The binder covered a surface of strands and loops on a Rhodococcus transport-associated OB type 2 domain-containing protein, where neighbouring arginines lay among acidic and nonpolar side chains. All structures and effects here were computed rather than measured, with each outcome resting on a model's assessment of the predicted interface.

The target: MTRNAEDLRGIEQIGSPEDVVRAPTSAFVARFLSDATLVDGVAADGTFTSGSLTLEAEGSGPGTLAILPTDIDIVPGSAGDTGEVSGTVTSSLFGRDASDVLVHCDDVDFRCSTRGPRPEVGETVGLSVRRSFFYPH

The starting binder, a 117-residue nanobody: EVQLVESGGGLVQPGGSLRLSCVGSGRTSSIDSTGWYRQAPGQEPEFLARIFRSGRTFYADSVKGRFTISRDLAKSTVYLQMDYLKPEDTAVYYCNAAIRQSPDDAWGQGTQVTVSS

The predicted pose of the binder on its target:
């Protein structure tokens, strides 16, 4: 039996709303309603920087980047070759539909919700951030 | 909307190569990143590789050095070149597109890859 590819998203919408599904309207909404990771930094030329972190983002100038937990893929092993986010798992909680994982990188705790293999606390992992939302200051 | 169609799967001997294609249609300019995943029977889905709008790439350790993600923007196509294939690479392979300023993703229907003598 071929699995529906949409099951790979980790979250399914119950009963399609008549309203268009869209990005959170603010960083506050992203954090409050979607448990997003918020990072302050500067966007320029398709890139967002905050200390040593570099992520993809559209926008320019100072602002807050919001990353939804379901938009992060956790990748076991080293991510140093790619230059993406790499950190240490500080919390890994089993859930029925998805696991809730915290990954510490620099001064940021990334909040992840994953259907893939659940990492163990203390493990070094890479994070692939599929998309983000930039809110200028 | 964005639709994705995978192709290029098939039967291949161990040590062989395949190139998978993920052709996008619709509002493909709204894609932030495109990635590949696979799922073997009875296993959890596995992230393999992703290519971002900037052209940067990211690979899972399990395929690093053997798989290469690339793109042809003019054709709205993302490729997964798979070299040195092993029986454990047998799975259905899916492409995924993360859509800019939307929580929704686009997924293809999948293409079967079977690595067997």
């Amino acid at each position: 039996m071929t699995r529906n590819a949409e099951d790979l998203r980790g979250i399914e919408q119950i009963g399609s709303p008549e309203d268009v599904v869209r990005a959170p309207t603010s960083a506050f909404v992203a954090r409050f309603l979607s448990d997003a990771t918020l990072v302050d930094g500067v966007a320029a030329d398709g890139t967002f920087t905050s200390g040593s972190l570099t992520l993809e983002a559209e926008g320019s100038g100072p602002g807050t980047l919001a990353i939804l937990p379901t938009d992060i893929d956790i990748v076991p092993g080293s991510a140093g070759d790619t230059g993406e986010v790499s950190g240490t798992v500080t919390s890994s909680l089993f859930g029925r539909d998805a696991s809730d994982v915290l990954v510490h990188c620099d001064d940021v705790d990334f909040r992840c919700s994953t259907r893939g293999p659940r990492p163990e606390v203390g493990e070094t992992v890479g994070l692939s951030v599929r998309r983000s939302f930039f809110y200028p200051h | 909307e964005v639709q994705l169609v995978e192709s290029g799967g098939g039967l291949v001997q161990p040590g062989g190569s395949l190139r998978l294609s993920c052709v996008g249609s619709g509002r493909t300019s709204s894609i932030d990143s495109t990635g590949w995943y696979r799922q073997a029977p009875g296993q959890e889905p596995e992230f393999l590789a992703r290519i971002f709008r900037s052209g940067r790439t990211f690979y899972a350790d399990s395929v690093k050095g053997r798989f290469t993600i690339s793109r042809d923007l003019a054709k709205s196509t993302v490729y997964l070149q798979m070299d040195y294939l092993k029986p454990e690479d047998t799975a259905v392979y899916y492409c995924n597109a993360a859509i800019r300023q939307s929580p929704d993703d686009a997924w293809g229907q999948g293409t079967q890859v079977t690595v067997s003598s």

Numbering is sequential along each chain, not by an antibody scheme. Initially, CDR3 ran across target R130 and R131 toward V21, CDR2 met target E56 and E84, and the framework leaned on target D73 and V75.

## Variant 1

With R50→Q in CDR2 and S102→D in CDR3 swapped in, the nanobody ended up a far weaker predicted binder. Q50 still lay against target R130, without the charge repulsion, and hydrogen-bonded to S128, while D102 kept the backbone bond to target R131. But the pose shifted and some packing elsewhere disappeared. Neither mutation could be blamed alone.

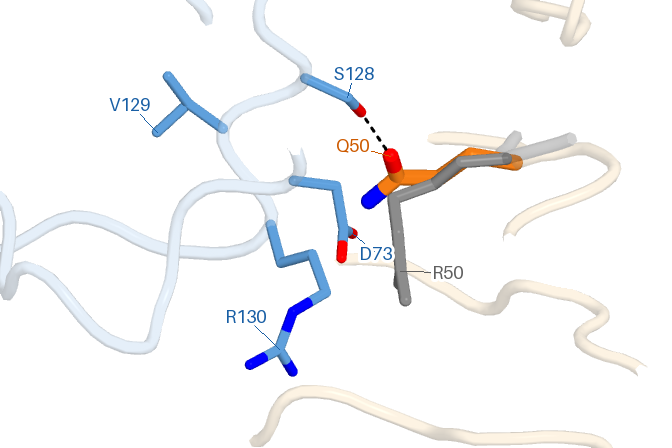
R50→Q near target D73, S128 and R130, with the old side chain gray, the new one orange and target residues blue. Each close-up shows one of several predicted models, with close polar atoms joined by dashes; the text counts only contacts that most of the models share.

## Variant 2

S33→R in CDR1 with R50→S rendered the binder far less potent in predicted binding. S33 had hydrogen-bonded to the backbone of target R130, where an added arginine might be crowded or repelled, but the variant could not be placed reliably enough to tell.

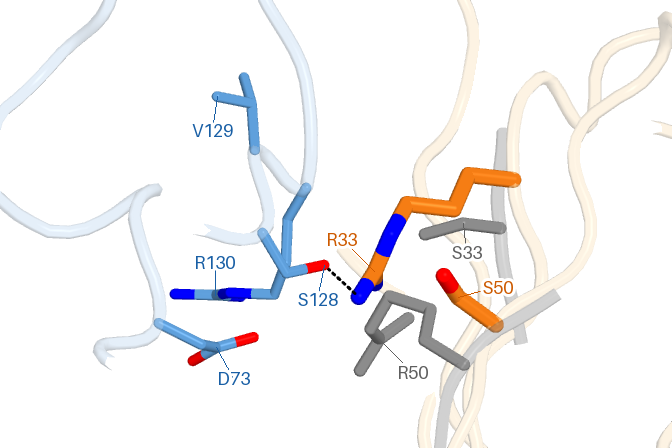
S33→R and R50→S near target D73, S128 and R130.

## Variant 3

P103→I modified CDR3, and predicted affinity rose. Proline had rested against target V21; isoleucine also reached L68 and F133 and formed a main-chain hydrogen bond with V21. It plausibly filled this nonpolar patch better while supplying the backbone NH that proline lacks. This variant replaced the start as the running best.

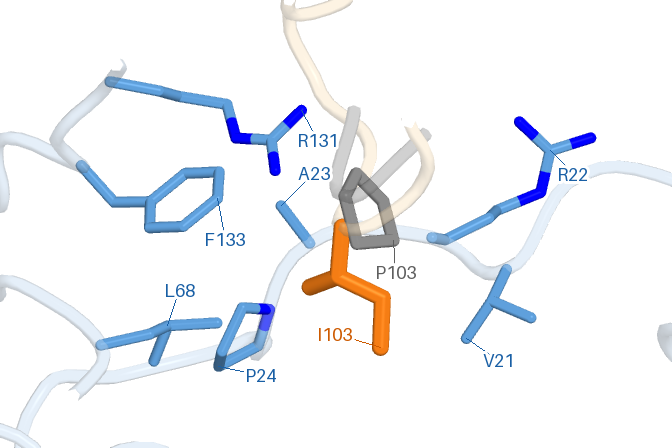
P103→I among target V21, L68 and F133.

## Variant 4

The affinity of the CDR3 variant I103→A, D105→I was estimated to be far below that of the running best. No dependable pose emerged. Alanine would give up nonpolar packing, and isoleucine could not replace D105's salt bridges to target R130 and R131, but these effects were not separated.

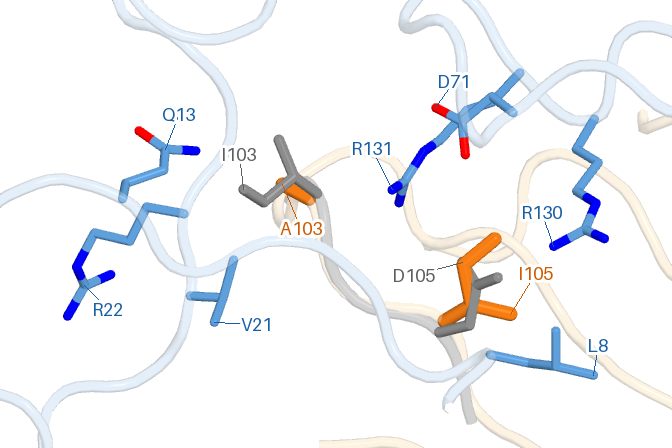
I103→A and D105→I near target V21, D71, R130 and R131.

## Variant 5

I103→P and neighbouring D104→E, placed in the running best, shifted predicted binding unfavorably. Proline lost target L68, F133 and the backbone bond to V21, while E104 held target R131 but no longer touched V21. The proline's return could account for this, given variant 3.

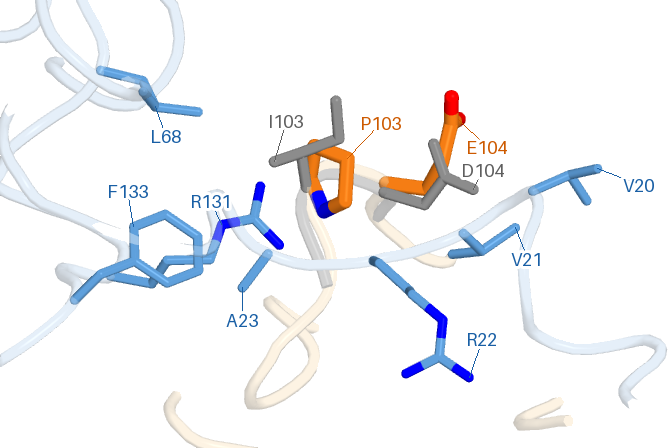
I103→P and D104→E near target V21, L68 and R131.

## Variant 6

R50→Y was predicted to impair binding severely. Tyrosine still lay against target R130 and removed the like-charge pairing, but binder F52 lost target E84 and binder A98 lost target R130. The binder's arginine apparently offered something an aromatic ring could not.

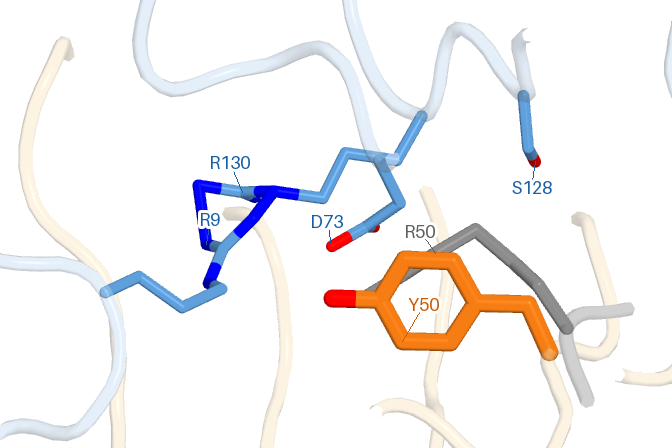
R50→Y beside target D73, S128 and R130.

## Variant 7

Swapping in R53→Y in CDR2 and N96→S in CDR3 left predicted binding much like that of the running best. Y53 gave up a salt bridge to target E58, while S96 turned a glancing contact with target R130 into a hydrogen bond. Loss and gain may have cancelled, and neither mutation was kept.

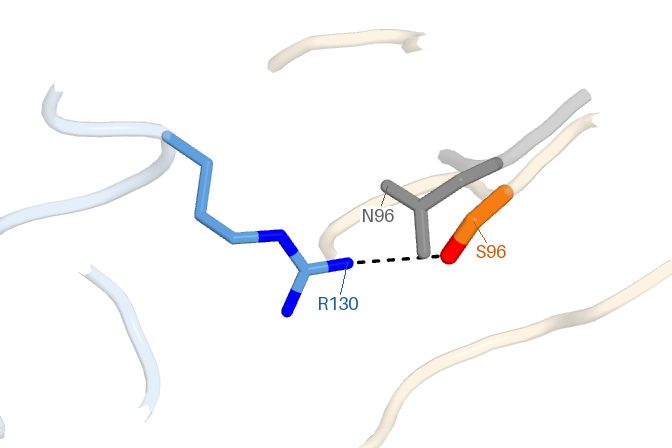
N96→S beside target R130.

## Variant 8

Y59→L in CDR2 made the binder neither noticeably more nor less potent in predicted binding. Tyrosine had only grazed target T82 and leucine found no lasting contact, suggesting a peripheral position. Y59 stayed.

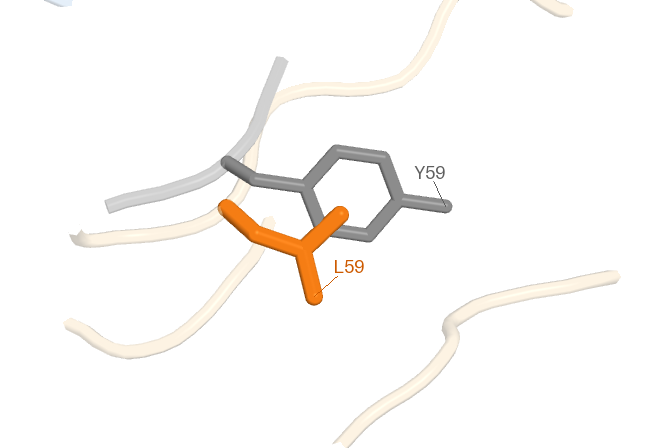
Y59→L, with no target residue close enough to draw.

## Variant 9

With F52→R in CDR2 and Q101→N in CDR3, modelled affinity rose. F52 had lain against the acidic target residues E56 and E84; arginine formed salt bridges with them and hydrogen-bonded to the backbone of target V129. N101 lost a main-chain bond to target A23 and only brushed that loop. Charge complementarity seemed the likelier cause, though neither mutation was tested alone. Both entered the running best.

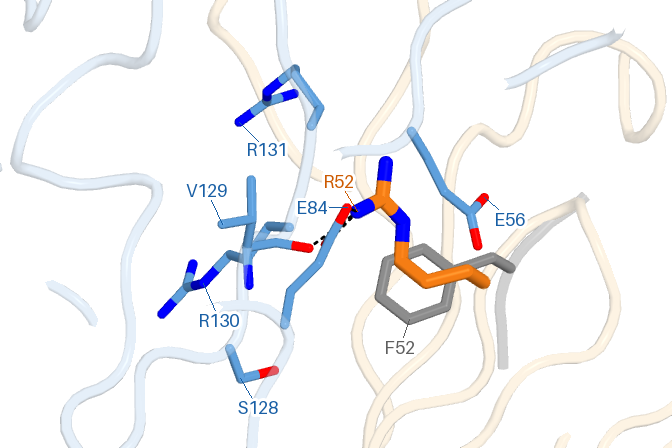
F52→R near target E56, E84 and V129.

## Variant 10

The S102→W, I103→V variant's affinity was estimated to be lower than that of the running best. Tryptophan exchanged serine's hydrogen bond to the target V21 backbone for packing against V20 and R22. Valine kept target V21 and L68 but lost P24. Either added bulk at 102 or shorter reach at 103 could have been responsible.

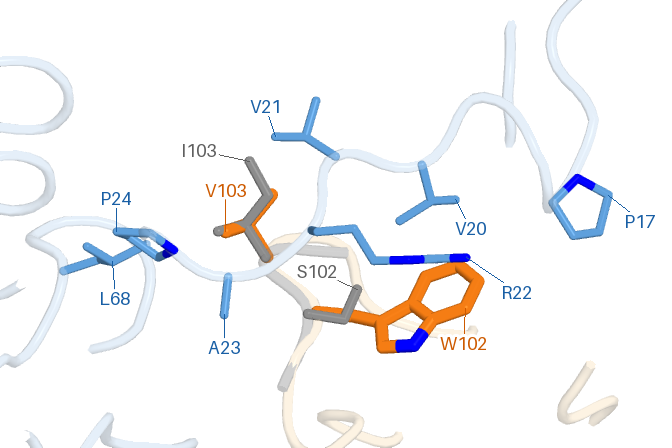
S102→W and I103→V near target V20, V21, R22 and L68.

## Variant 11

A98→Y and I103→Q, placed in the running best's CDR3, shifted predicted binding sharply for the worse. Y98 stayed against target R130 and R131 and added a hydrogen bond to R130; Q103 lost target P24 but bonded to the R22 backbone. The pose moved, and binder D105 lost its salt bridge to target R130. Crowding at 98 or polarity at 103 may have outweighed the new bonds.

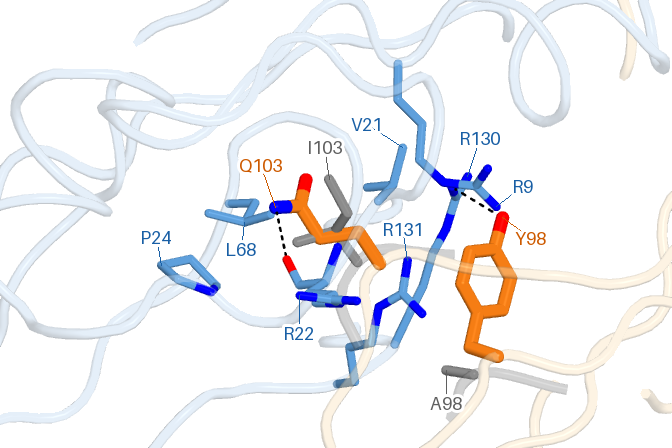
A98→Y and I103→Q near target V21, L68, R130 and R131.

## Variant 12

R100→K in CDR3 made essentially no difference to predicted binding. Lysine formed a salt bridge with target E58, which arginine had scarcely reached. Such pairs often gain little when water competes for them, as may have happened here. R100 stayed.

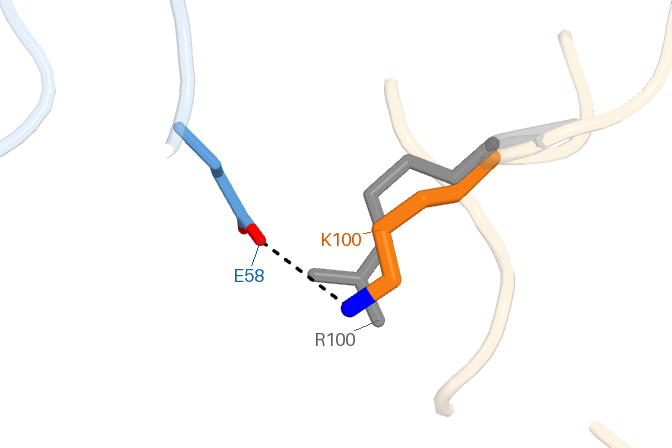
R100→K beside target E58.

## Variant 13

With N101→G and I103→V swapped in, the nanobody was expected to bind much like the running best. G101 regained the main-chain bond to target A23, and valine again covered target V21 and L68 without P24. This pointed toward tryptophan as the problem in variant 10, unless glycine was compensating here. Neither mutation was kept.

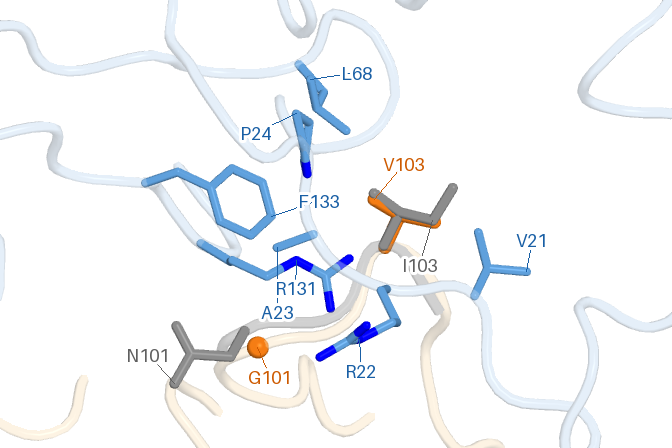
N101→G and I103→V near target V21, A23 and L68.

## Variant 14

I99→L and D104→L in CDR3 left the binder about equally potent in predicted binding. Both positions kept their backbone bonds to target R131, and L104 still touched target V21. Reliance on the main chain probably explained the tolerance. Neither was carried forward.

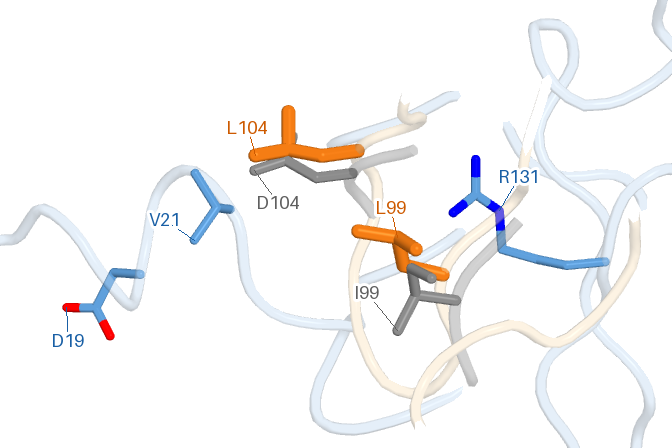
I99→L and D104→L near target D19, V21 and R131.

## Variant 15

When S33→E and S102→K were introduced, predicted affinity fell steeply. The serines had hydrogen-bonded to the target backbone at R130 and V21, respectively. Long, charged replacements may not have fitted, but without a trustworthy pose the cause remained open.

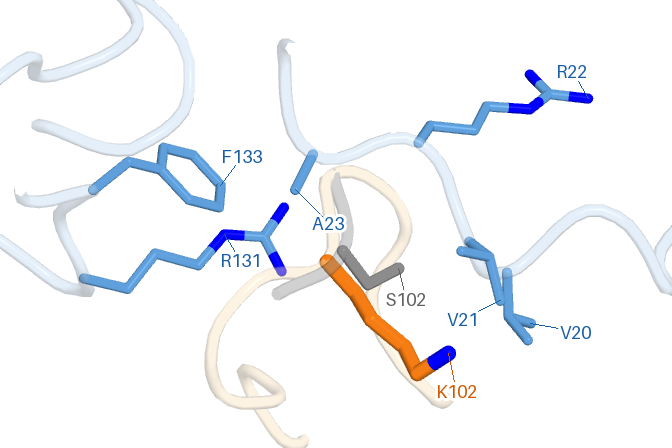
S102→K near target V21, R22 and R131.

## Variant 16

The S102→A variant's affinity was estimated to be close to that of the running best. Alanine lost the hydroxyl's bond to target V21 but kept the backbone bond to R131, and binder N101 gained one to target A23. The hydroxyl appeared dispensable, although S102 stayed.

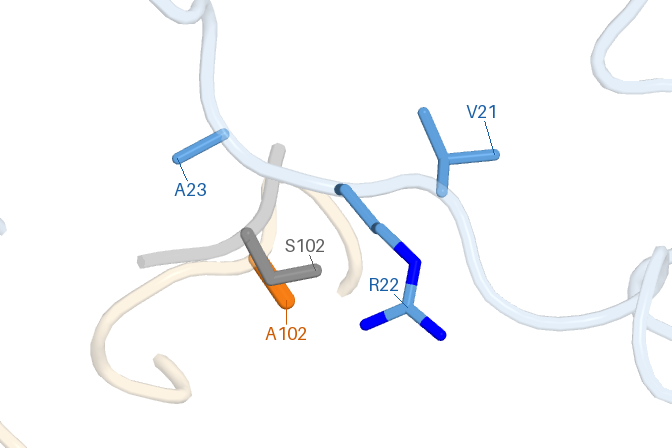
S102→A beside target V21, R22 and A23.

## Variant 17

Placing R50→K in the running best shifted modelled binding far downward. Lysine stayed against target R130 and gained a salt bridge to E84 and hydrogen bonds to S128 and the V129 backbone. Meanwhile, target R130 lost a hydrogen bond with binder Y37 and gained one with binder N96. These contacts did not explain so large a loss, but positive charge alone was evidently insufficient.

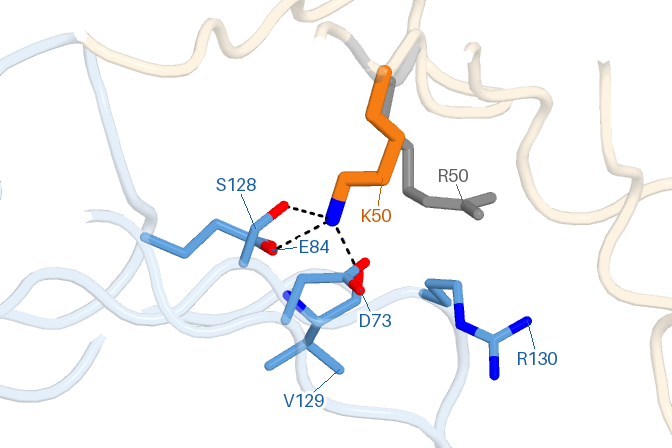
R50→K among target E84, S128, V129 and R130.

## Variant 18

D105→Q was predicted to make little difference to binding. Aspartate had formed salt bridges with target R130 and R131 while sitting near the like-charged D71. Glutamine instead hydrogen-bonded to target D71, R130 and the T70 backbone, perhaps balancing lost attraction with relieved repulsion. D105 stayed.

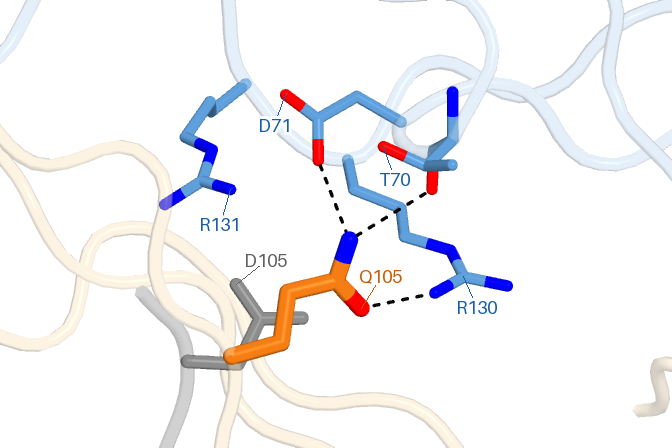
D105→Q among target T70, D71, R130 and R131.

## What this target wants

The best design was variant 9, carrying F52→R, Q101→N and P103→I. It was predicted to bind far better than the start, with a confidently modelled interface.

Its sequence: EVQLVESGGGLVQPGGSLRLSCVGSGRTSSIDSTGWYRQAPGQEPEFLARIRRSGRTFYADSVKGRFTISRDLAKSTVYLQMDYLKPEDTAVYYCNAAIRNSIDDAWGQGTQVTVSS

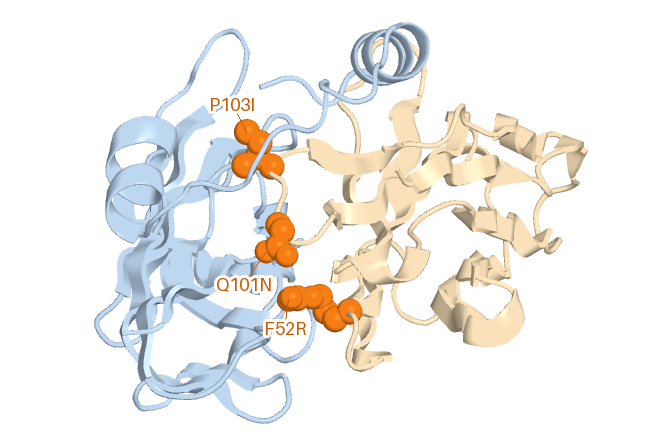
The final complex, with the target pale blue, the binder pale orange and the changed side chains as orange spheres.

The predictions favored a binder built around target R130 and R131, held by binder S33, Y37, R50 and the CDR3 backbone. Beside that core, they favored a branched, nonpolar side chain at binder 103 against target V21 and L68 and, less certainly, arginine at binder 52 facing target E56 and E84. Binder 50 did best as arginine despite the like charge nearby, and even lysine was no substitute.

Binder 59, 99, 100 and 104 tolerated the replacements tried, as did 105 with polar glutamine and 102 with small alanine. The predictions argued against replacing R50 or restoring proline at 103. On the weaker evidence of paired mutations, they also disfavored large or charged side chains at binder 33 and 102, bulk at 98, alanine or glutamine at 103, and isoleucine at 105.